A tyrosine in a β-strand, flanked by a small serine and alanine, is the landmark of this site on a bacterial lipid/polyisoprenoid-binding YceI-like domain-containing protein. The binder was a 119-residue nanobody, and each round compared a variant with the template, the best design so far. All structures and outcomes here were computed predictions, not experimental measurements.

Target sequence: MHIRHLTVAAVFAALALASCDKPAEPGPSATGGTEAPATPAPGFAHAMTSDMSGYYMPVGDVAVGKWRLNHLFVGQSTDFQSWEGGSRSATFAPVMLQFDDATSPMVETELGETRSVTARVLPTSYAVSDTAVAFSGQSAELGRVTFEGRLDPGALATAKRNLGGDGVVMTGRLRVGDQTVEGVRMTWWMGD

Starting nanobody: EVQLLESGGGEVQPGGSLRLSCAASGFTSRLLFMSWYRQAPGKQREWVSHIESEGKTAYAESVKGRFTISRDNAKNTLYLQMSSLRAEDTAVYYCARVEIDDEDISLVWGQGTLVTVKP

Backbone model:
């Protein structure tokens, strides 16, 4: 809670430890002996060189109980920077999973029929690179949700050039509570 | 749980070189990737380079061609060879190790090592 505002603790370090203003200042501040403050976003990291943003759509039905996986969302690099810097929304994160309740009524939308009840799972931790997507989150509806995926950057680049398509760009493993779905295959879609 | 111990930071002239090391010890889980990050005063921590579990490497555009990431699996040590250093490379450099098991993602940071590029 106050940790986000206390990352402004740069106030302390910037002023008191601006001892780097001359080369004659030997010792711990110059050598890193008093280490940077504690990591402001433990459990969140991104390490990617390409734009992975978009919607990763499962091939076939991927479901645990009544909950059907609709998509995995990956945001833009600025979304990762904001989240990891402490700017965290209760409804949006740079990595999210969304599920439909398959027992809920269907409703008409401009994009066709969809389920009326959904669950969006925000992360308690994630790690994303050019070839890996790892997610862990807690949901009131689903309990603990984890996903581990291996992303093929070449397949993703091809999907982006084709503005989507049928090509599998990621394979992975979904866990909801005690139940695991292996061999999850996903395509990419920019969203509309 | 794994622990990370960094070394190799120091002061260097523009155009100089340094080699950073990050030794991992303790119990480990399945590795996703290892990375270097850096944080300049008053700035957010930024990604510098990573090496995937299978050995693929990647670099931030600002360091590409000047920095080389590598690792020694037998010693469980990550390296960052830095060359052609510039004033804007001045920062505390952090090692990170990302692991996963069936239920959780483990992101572990080193303590950081200061790199200062003097004018």

Numbering runs sequentially along each chain, without an antibody scheme. All replacements were in the binder.

## Round 1: H50I+E52L+E54S

On this prediction, H50I+E52L+E54S would make binding far weaker. In the template's CDR2, His50 hydrogen-bonded to the backbone of target Ala47, Glu52 to target Ser129 and Thr131, and Glu54 paired with target Arg150. The variant could not be placed reliably. Losing so much polar chemistry at once may have been responsible.

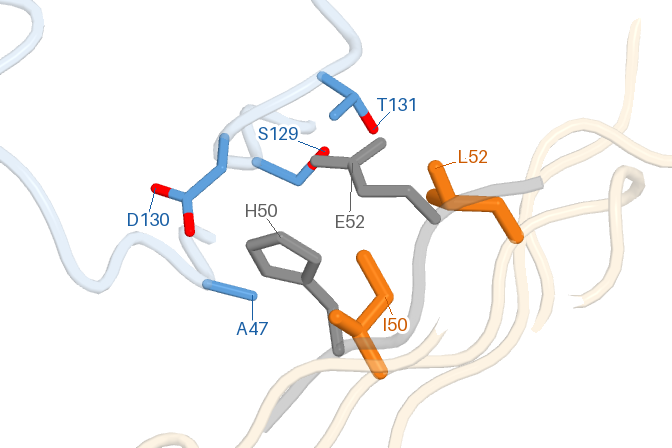
E52L and H50I, with old side chains gray, new ones orange, and target Ala47, Ser129, Asp130 and Thr131 blue. Here and below, any dashes link polar atoms that lie close in one sampled model; the text counts only contacts that most of the models share.

## Round 2: L32G+E54R

Bearing L32G+E54R, the binder was predicted to bind much less strongly. Its Leu32 had only grazed target Ala134 and Glu148, and no trustworthy complex emerged after the change. Glycine may have loosened CDR1, while arginine reversed the charge facing target Arg150.

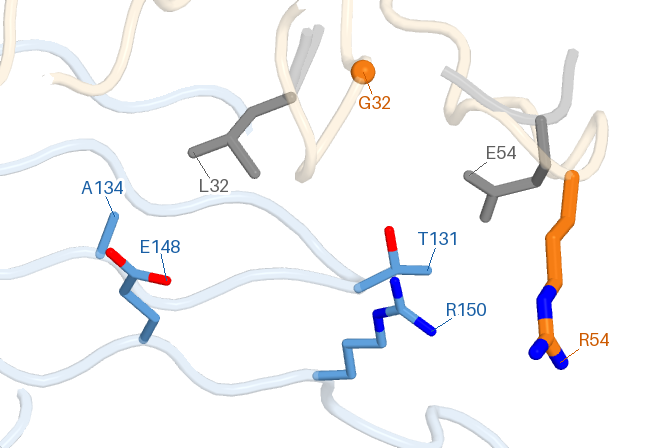
L32G and E54R with target Thr131, Ala134, Glu148 and Arg150.

## Round 3: E103D+L107V

The complex with the E103D+L107V variant was modelled as tighter, and this variant became the template. In CDR3, Glu103 had made only glancing contact. In a shifted pose, the shorter Asp103 formed salt bridges with target Arg173 and Arg175, a hydrogen bond to Thr146 and a backbone hydrogen bond to Arg144. Binder Val107 kept leucine's packing against target Gly43, Phe44 and Ala45. An acid settling among arginines seemed the likelier benefit, though neither replacement was tested alone.

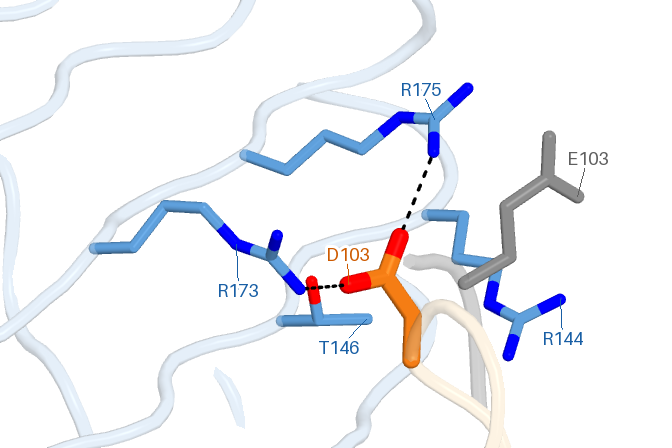
E103D with target Arg144, Thr146, Arg173 and Arg175.

## Round 4: E54T+V107A

The thing to know about E54T+V107A is that it weakened the predicted interaction. Binder position 54 now only brushed target Thr131, whichever residue it held. Ala107 gave up most of valine's contact with target Gly43 to Ala45. A lone methyl group was probably too short, and new packing of binder Trp109 on target Pro40 did not compensate.

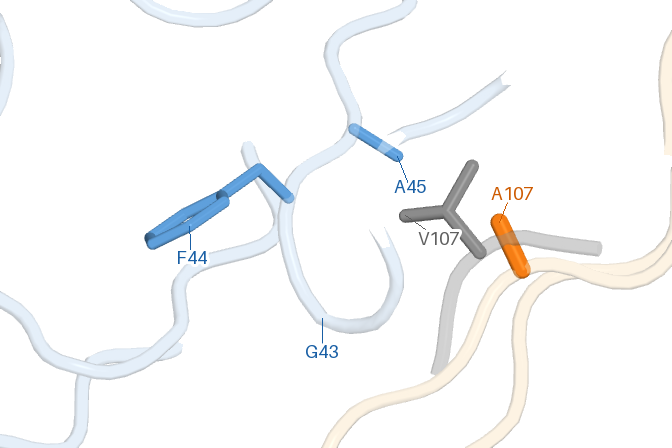
V107A with target Gly43, Phe44 and Ala45.

## Round 5: V98L+I105S

V98L+I105S was expected to lower affinity sharply. Binder Val98 had been peripheral, but Ile105 had rested against target Ser125, Tyr126, Ala134 and Phe135. The variant had no dependable placement, plausibly because small, polar serine could not cover that largely nonpolar patch.

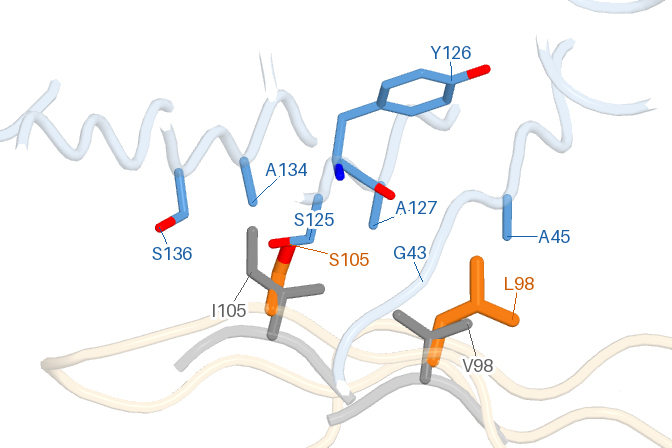
I105S and V98L, laid onto the template's pose, near target Ala45, Tyr126, Ala127 and Ala134.

## Round 6: F33V+Y59H

On this prediction, F33V+Y59H would make binding much weaker. The ring of binder Phe33 had spanned target Ala47, Ala127 and Ser129, whereas binder Tyr59 merely skimmed target Thr49. Neither new residue held a consistent contact. The pose moved, and binder Asp103 lost its hydrogen bond to target Thr146. Valine probably lacked the reach to bridge separate strands.

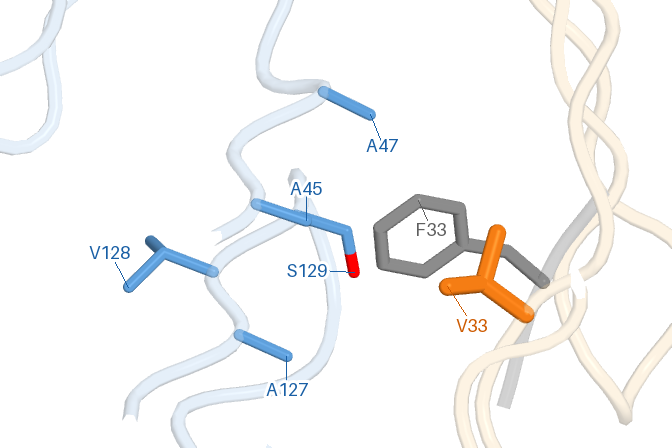
F33V with target Ala45, Ala47, Ala127, Val128 and Ser129.

## Round 7: A58L+I100M

Bearing A58L+I100M, the binder was computed to bind less strongly. Its Leu58 remained marginal, as alanine had been, while Met100 turned a light touch on target Glu148 into packing. However, the pose shifted, and target Ala47 lost both packing from binder Phe33 and the hydrogen bond from binder His50. The local gain apparently cost more elsewhere.

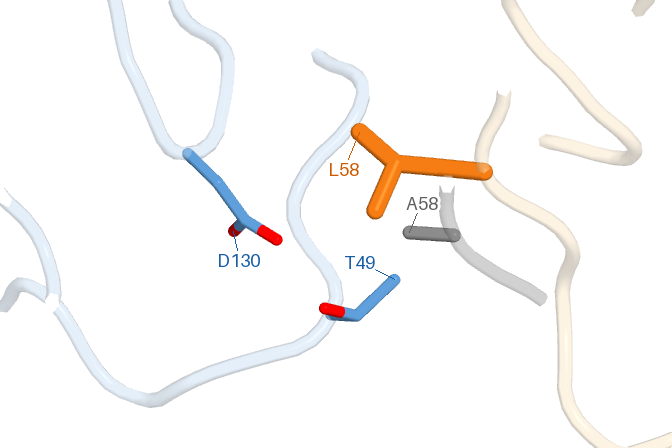
A58L with target Thr49 and Asp130.

## Round 8: E52Y+E54Y+I100L

The complex with the E52Y+E54Y+I100L variant was modelled as far looser than the template's, with no convincing arrangement. Of the replaced residues, only Glu52 had been firmly engaged, hydrogen-bonding to target Ser129 and Thr131 despite the nearby negative charge of Asp130. Aromatic bulk may have fitted poorly beside this polar loop.

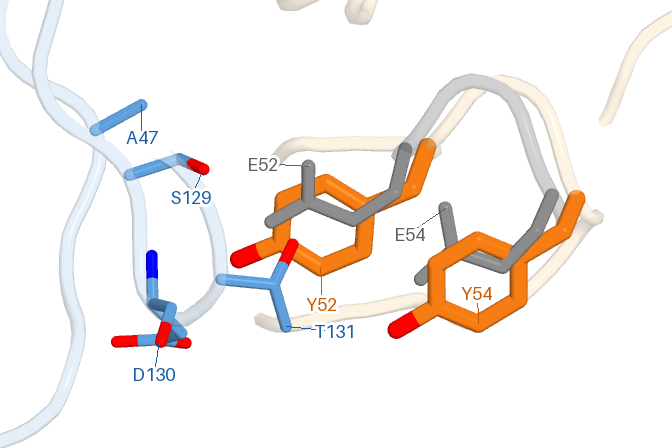
E52Y and E54Y, laid onto the template's pose, with target Ala47, Ser129, Asp130 and Thr131.

## Round 9: I105M+V107I

The thing to know about I105M+V107I is that it strengthened the predicted interaction, so both replacements entered the template. Met105 covered the same patch around target Tyr126, and Ile107 added target Ala127 to valine's contacts. As the pose adjusted, binder Val98 also met Ala127, and framework Gln44 and Trp109 hydrogen-bonded to the backbones of target Gln81 and Pro42, respectively. These gains seemingly outweighed binder Asp103 releasing target Arg144 and Thr146.

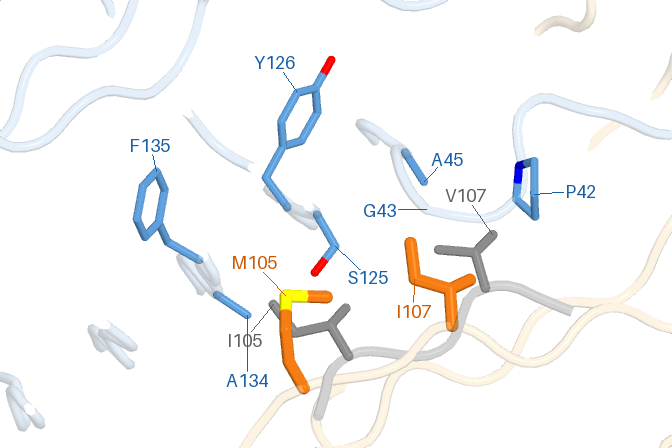
I105M and V107I with target Gly43, Ala45, Tyr126, Ala134 and Phe135.

## Round 10: I100R+D104Y+I107L

I100R+D104Y+I107L was expected to lower affinity greatly. Arg100 gained a salt bridge with target Glu148, but Tyr104 traded aspartate's bonds to target Ser136 and Arg144 for contacts at Pro42 and Gly43. Leu107 sat on target Ala45 and Ala47, leaving Gly43, Phe44 and Ala127. Framework Tyr37, Gln44 and Trp47 also lost contacts, suggesting that the shifted binder was seated less well overall.

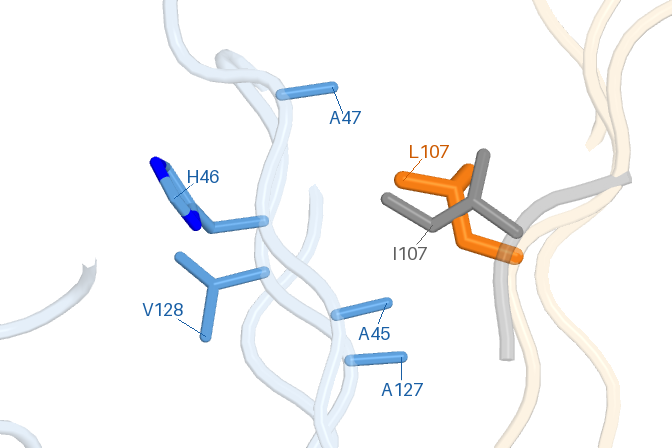
I107L, with the old binder laid onto the new pose, near target Ala45, His46, Ala47 and Ala127.

## Round 11: S35T+E52R

On this prediction, S35T+E52R would make binding far weaker. Binder Ser35 had scarcely reached target Ala47, and the variant's position was uncertain. Long, positive arginine may not have fitted where glutamate had met target Ser129 and Thr131, even with acidic Asp130 nearby.

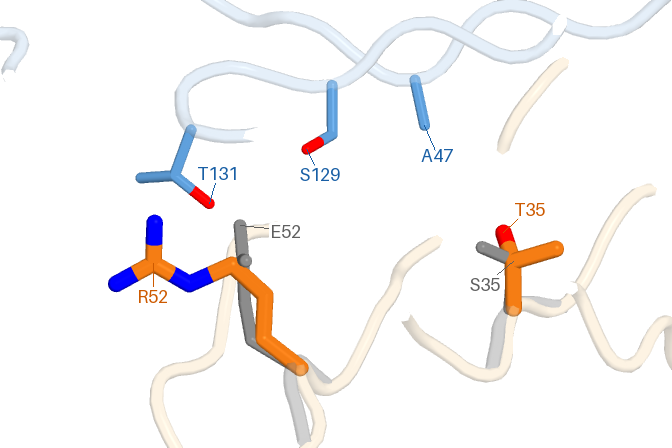
E52R and S35T, laid onto the template's pose, with target Ala47, Ser129 and Thr131.

## Round 12: E52D+D101N

Bearing E52D+D101N, the binder was predicted to bind about as strongly as before, and the template stayed. Asp52 lost the hydrogen bonds to target Ser129 and Thr131, Asn101 lost a faint contact with target Arg173, and binder His50 stopped packing against target Ala47. The contacts did not explain this tolerance. Perhaps a modestly sized acid at 52 mattered more than those particular bonds.

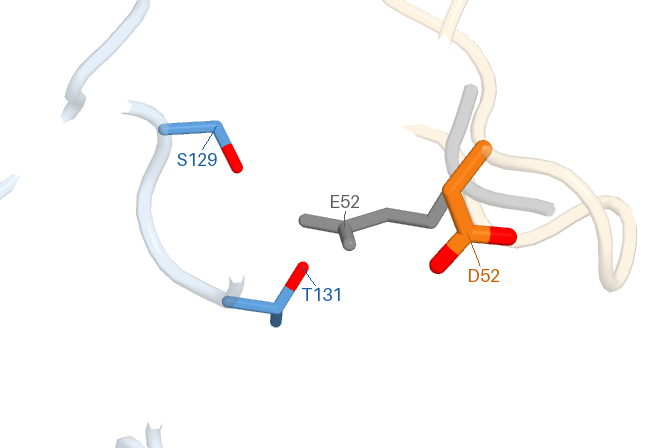
E52D with target Ser129 and Thr131.

## Round 13: F33L+V98T+D102E

The complex with the F33L+V98T+D102E variant was computed to be much looser, and its geometry was unresolved. Binder Phe33 and Val98 had both leaned on target Ala127, while binder Asp102 had engaged target Arg173 and Arg175. Losing the aromatic ring echoed round 6, but any of these conservative-looking replacements could have contributed.

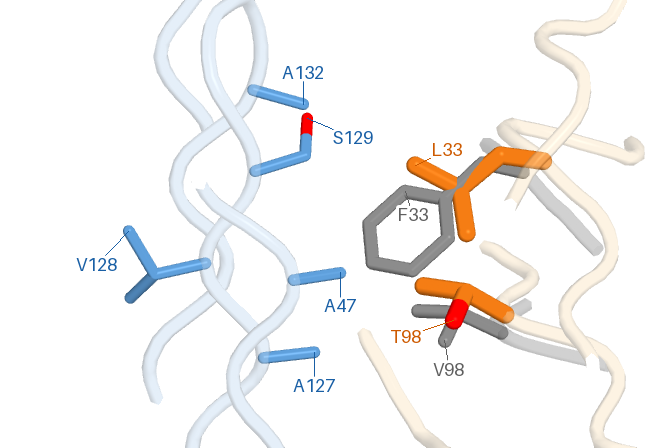
F33L and V98T, laid onto the template's pose, with target Ala47, Ala127, Val128, Ser129 and Ala132.

## Round 14: A58K+I107Y

The thing to know about A58K+I107Y is that it greatly weakened the predicted interaction. Binder Ala58 had been at the fringe, whereas Ile107 had nestled against target Gly43, Phe44, Ala45 and Ala127. No credible binding mode remained, possibly because tyrosine was too large for that space.

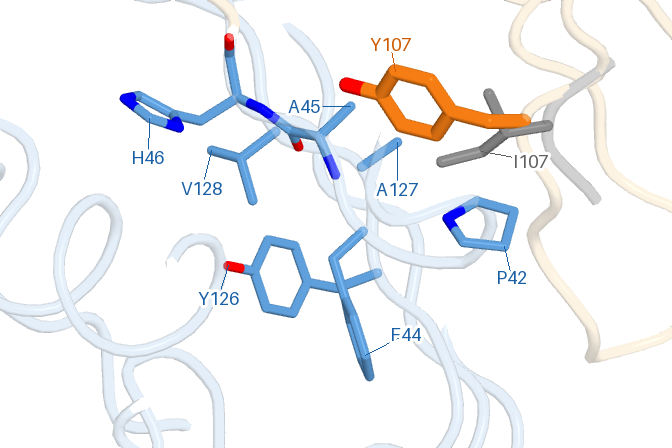
I107Y, laid onto the template's pose, near target Phe44, Ala45, Tyr126 and Ala127.

## Round 15: R30K+I100T+M105F

R30K+I100T+M105F was expected to raise affinity, and the variant became the template. Lys30 lost arginine's salt bridge to target Glu148, but Thr100 hydrogen-bonded to that glutamate while keeping isoleucine's packing. Phe105 retained methionine's contacts and added target Ala127. Elsewhere, binder His50 gained a hydrogen bond to target Asp130. The hydroxyl and the broader ring may both have helped.

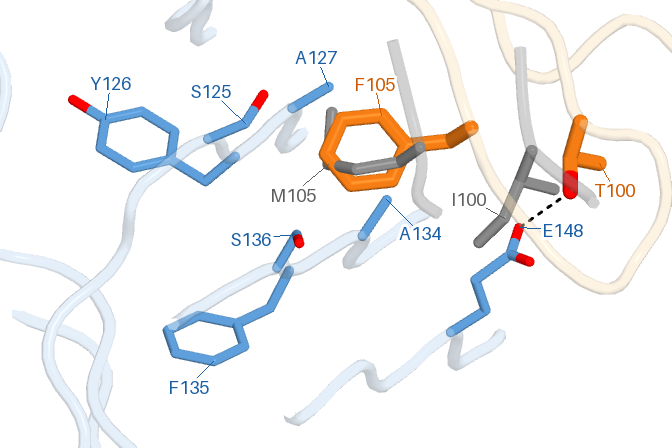
M105F and I100T with target Tyr126, Ala127, Ala134, Phe135 and Glu148.

## What the target wants

The best design came from round 15 and carried R30K+I100T+E103D+I105F+L107I. Its predicted binding was far better than the start's, with a confidently modelled interface.

Final nanobody: EVQLLESGGGEVQPGGSLRLSCAASGFTSKLLFMSWYRQAPGKQREWVSHIESEGKTAYAESVKGRFTISRDNAKNTLYLQMSSLRAEDTAVYYCARVETDDDDFSIVWGQGTLVTVKP

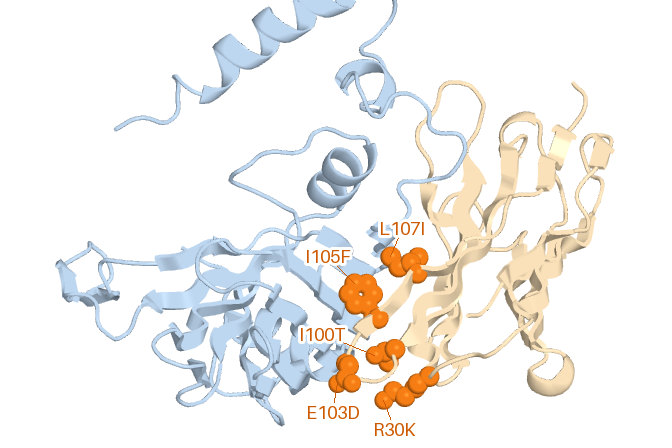
The final complex, with the target pale blue, the binder pale orange, and side chains differing from the start as orange spheres.

Because replacements always came in groups, preferences at single positions remain inferences. The predictions favored nonpolar cover over the target's alanine-rich strands: an aromatic ring at binder position 33, a large hydrophobic side chain at 105, and β-branched isoleucine at 107, supported by Val98.

Around that core, they favored acidic binder residues at 103 and 104 facing target Arg173, Arg175 and Arg144, threonine at 100 facing target Glu148, and binder His50 with an acid at 52 beside the target's Asp130 loop. Framework Tyr37, Gln44, Arg45, Trp47 and Trp109 completed the interface, mostly through hydrogen bonds to the target's backbone.

The predictions disfavored variants that removed the ring at 33, put serine at 105, used alanine or tyrosine at 107, placed a hydrophobic or basic residue at 52, or gained a local contact while losing established ones elsewhere.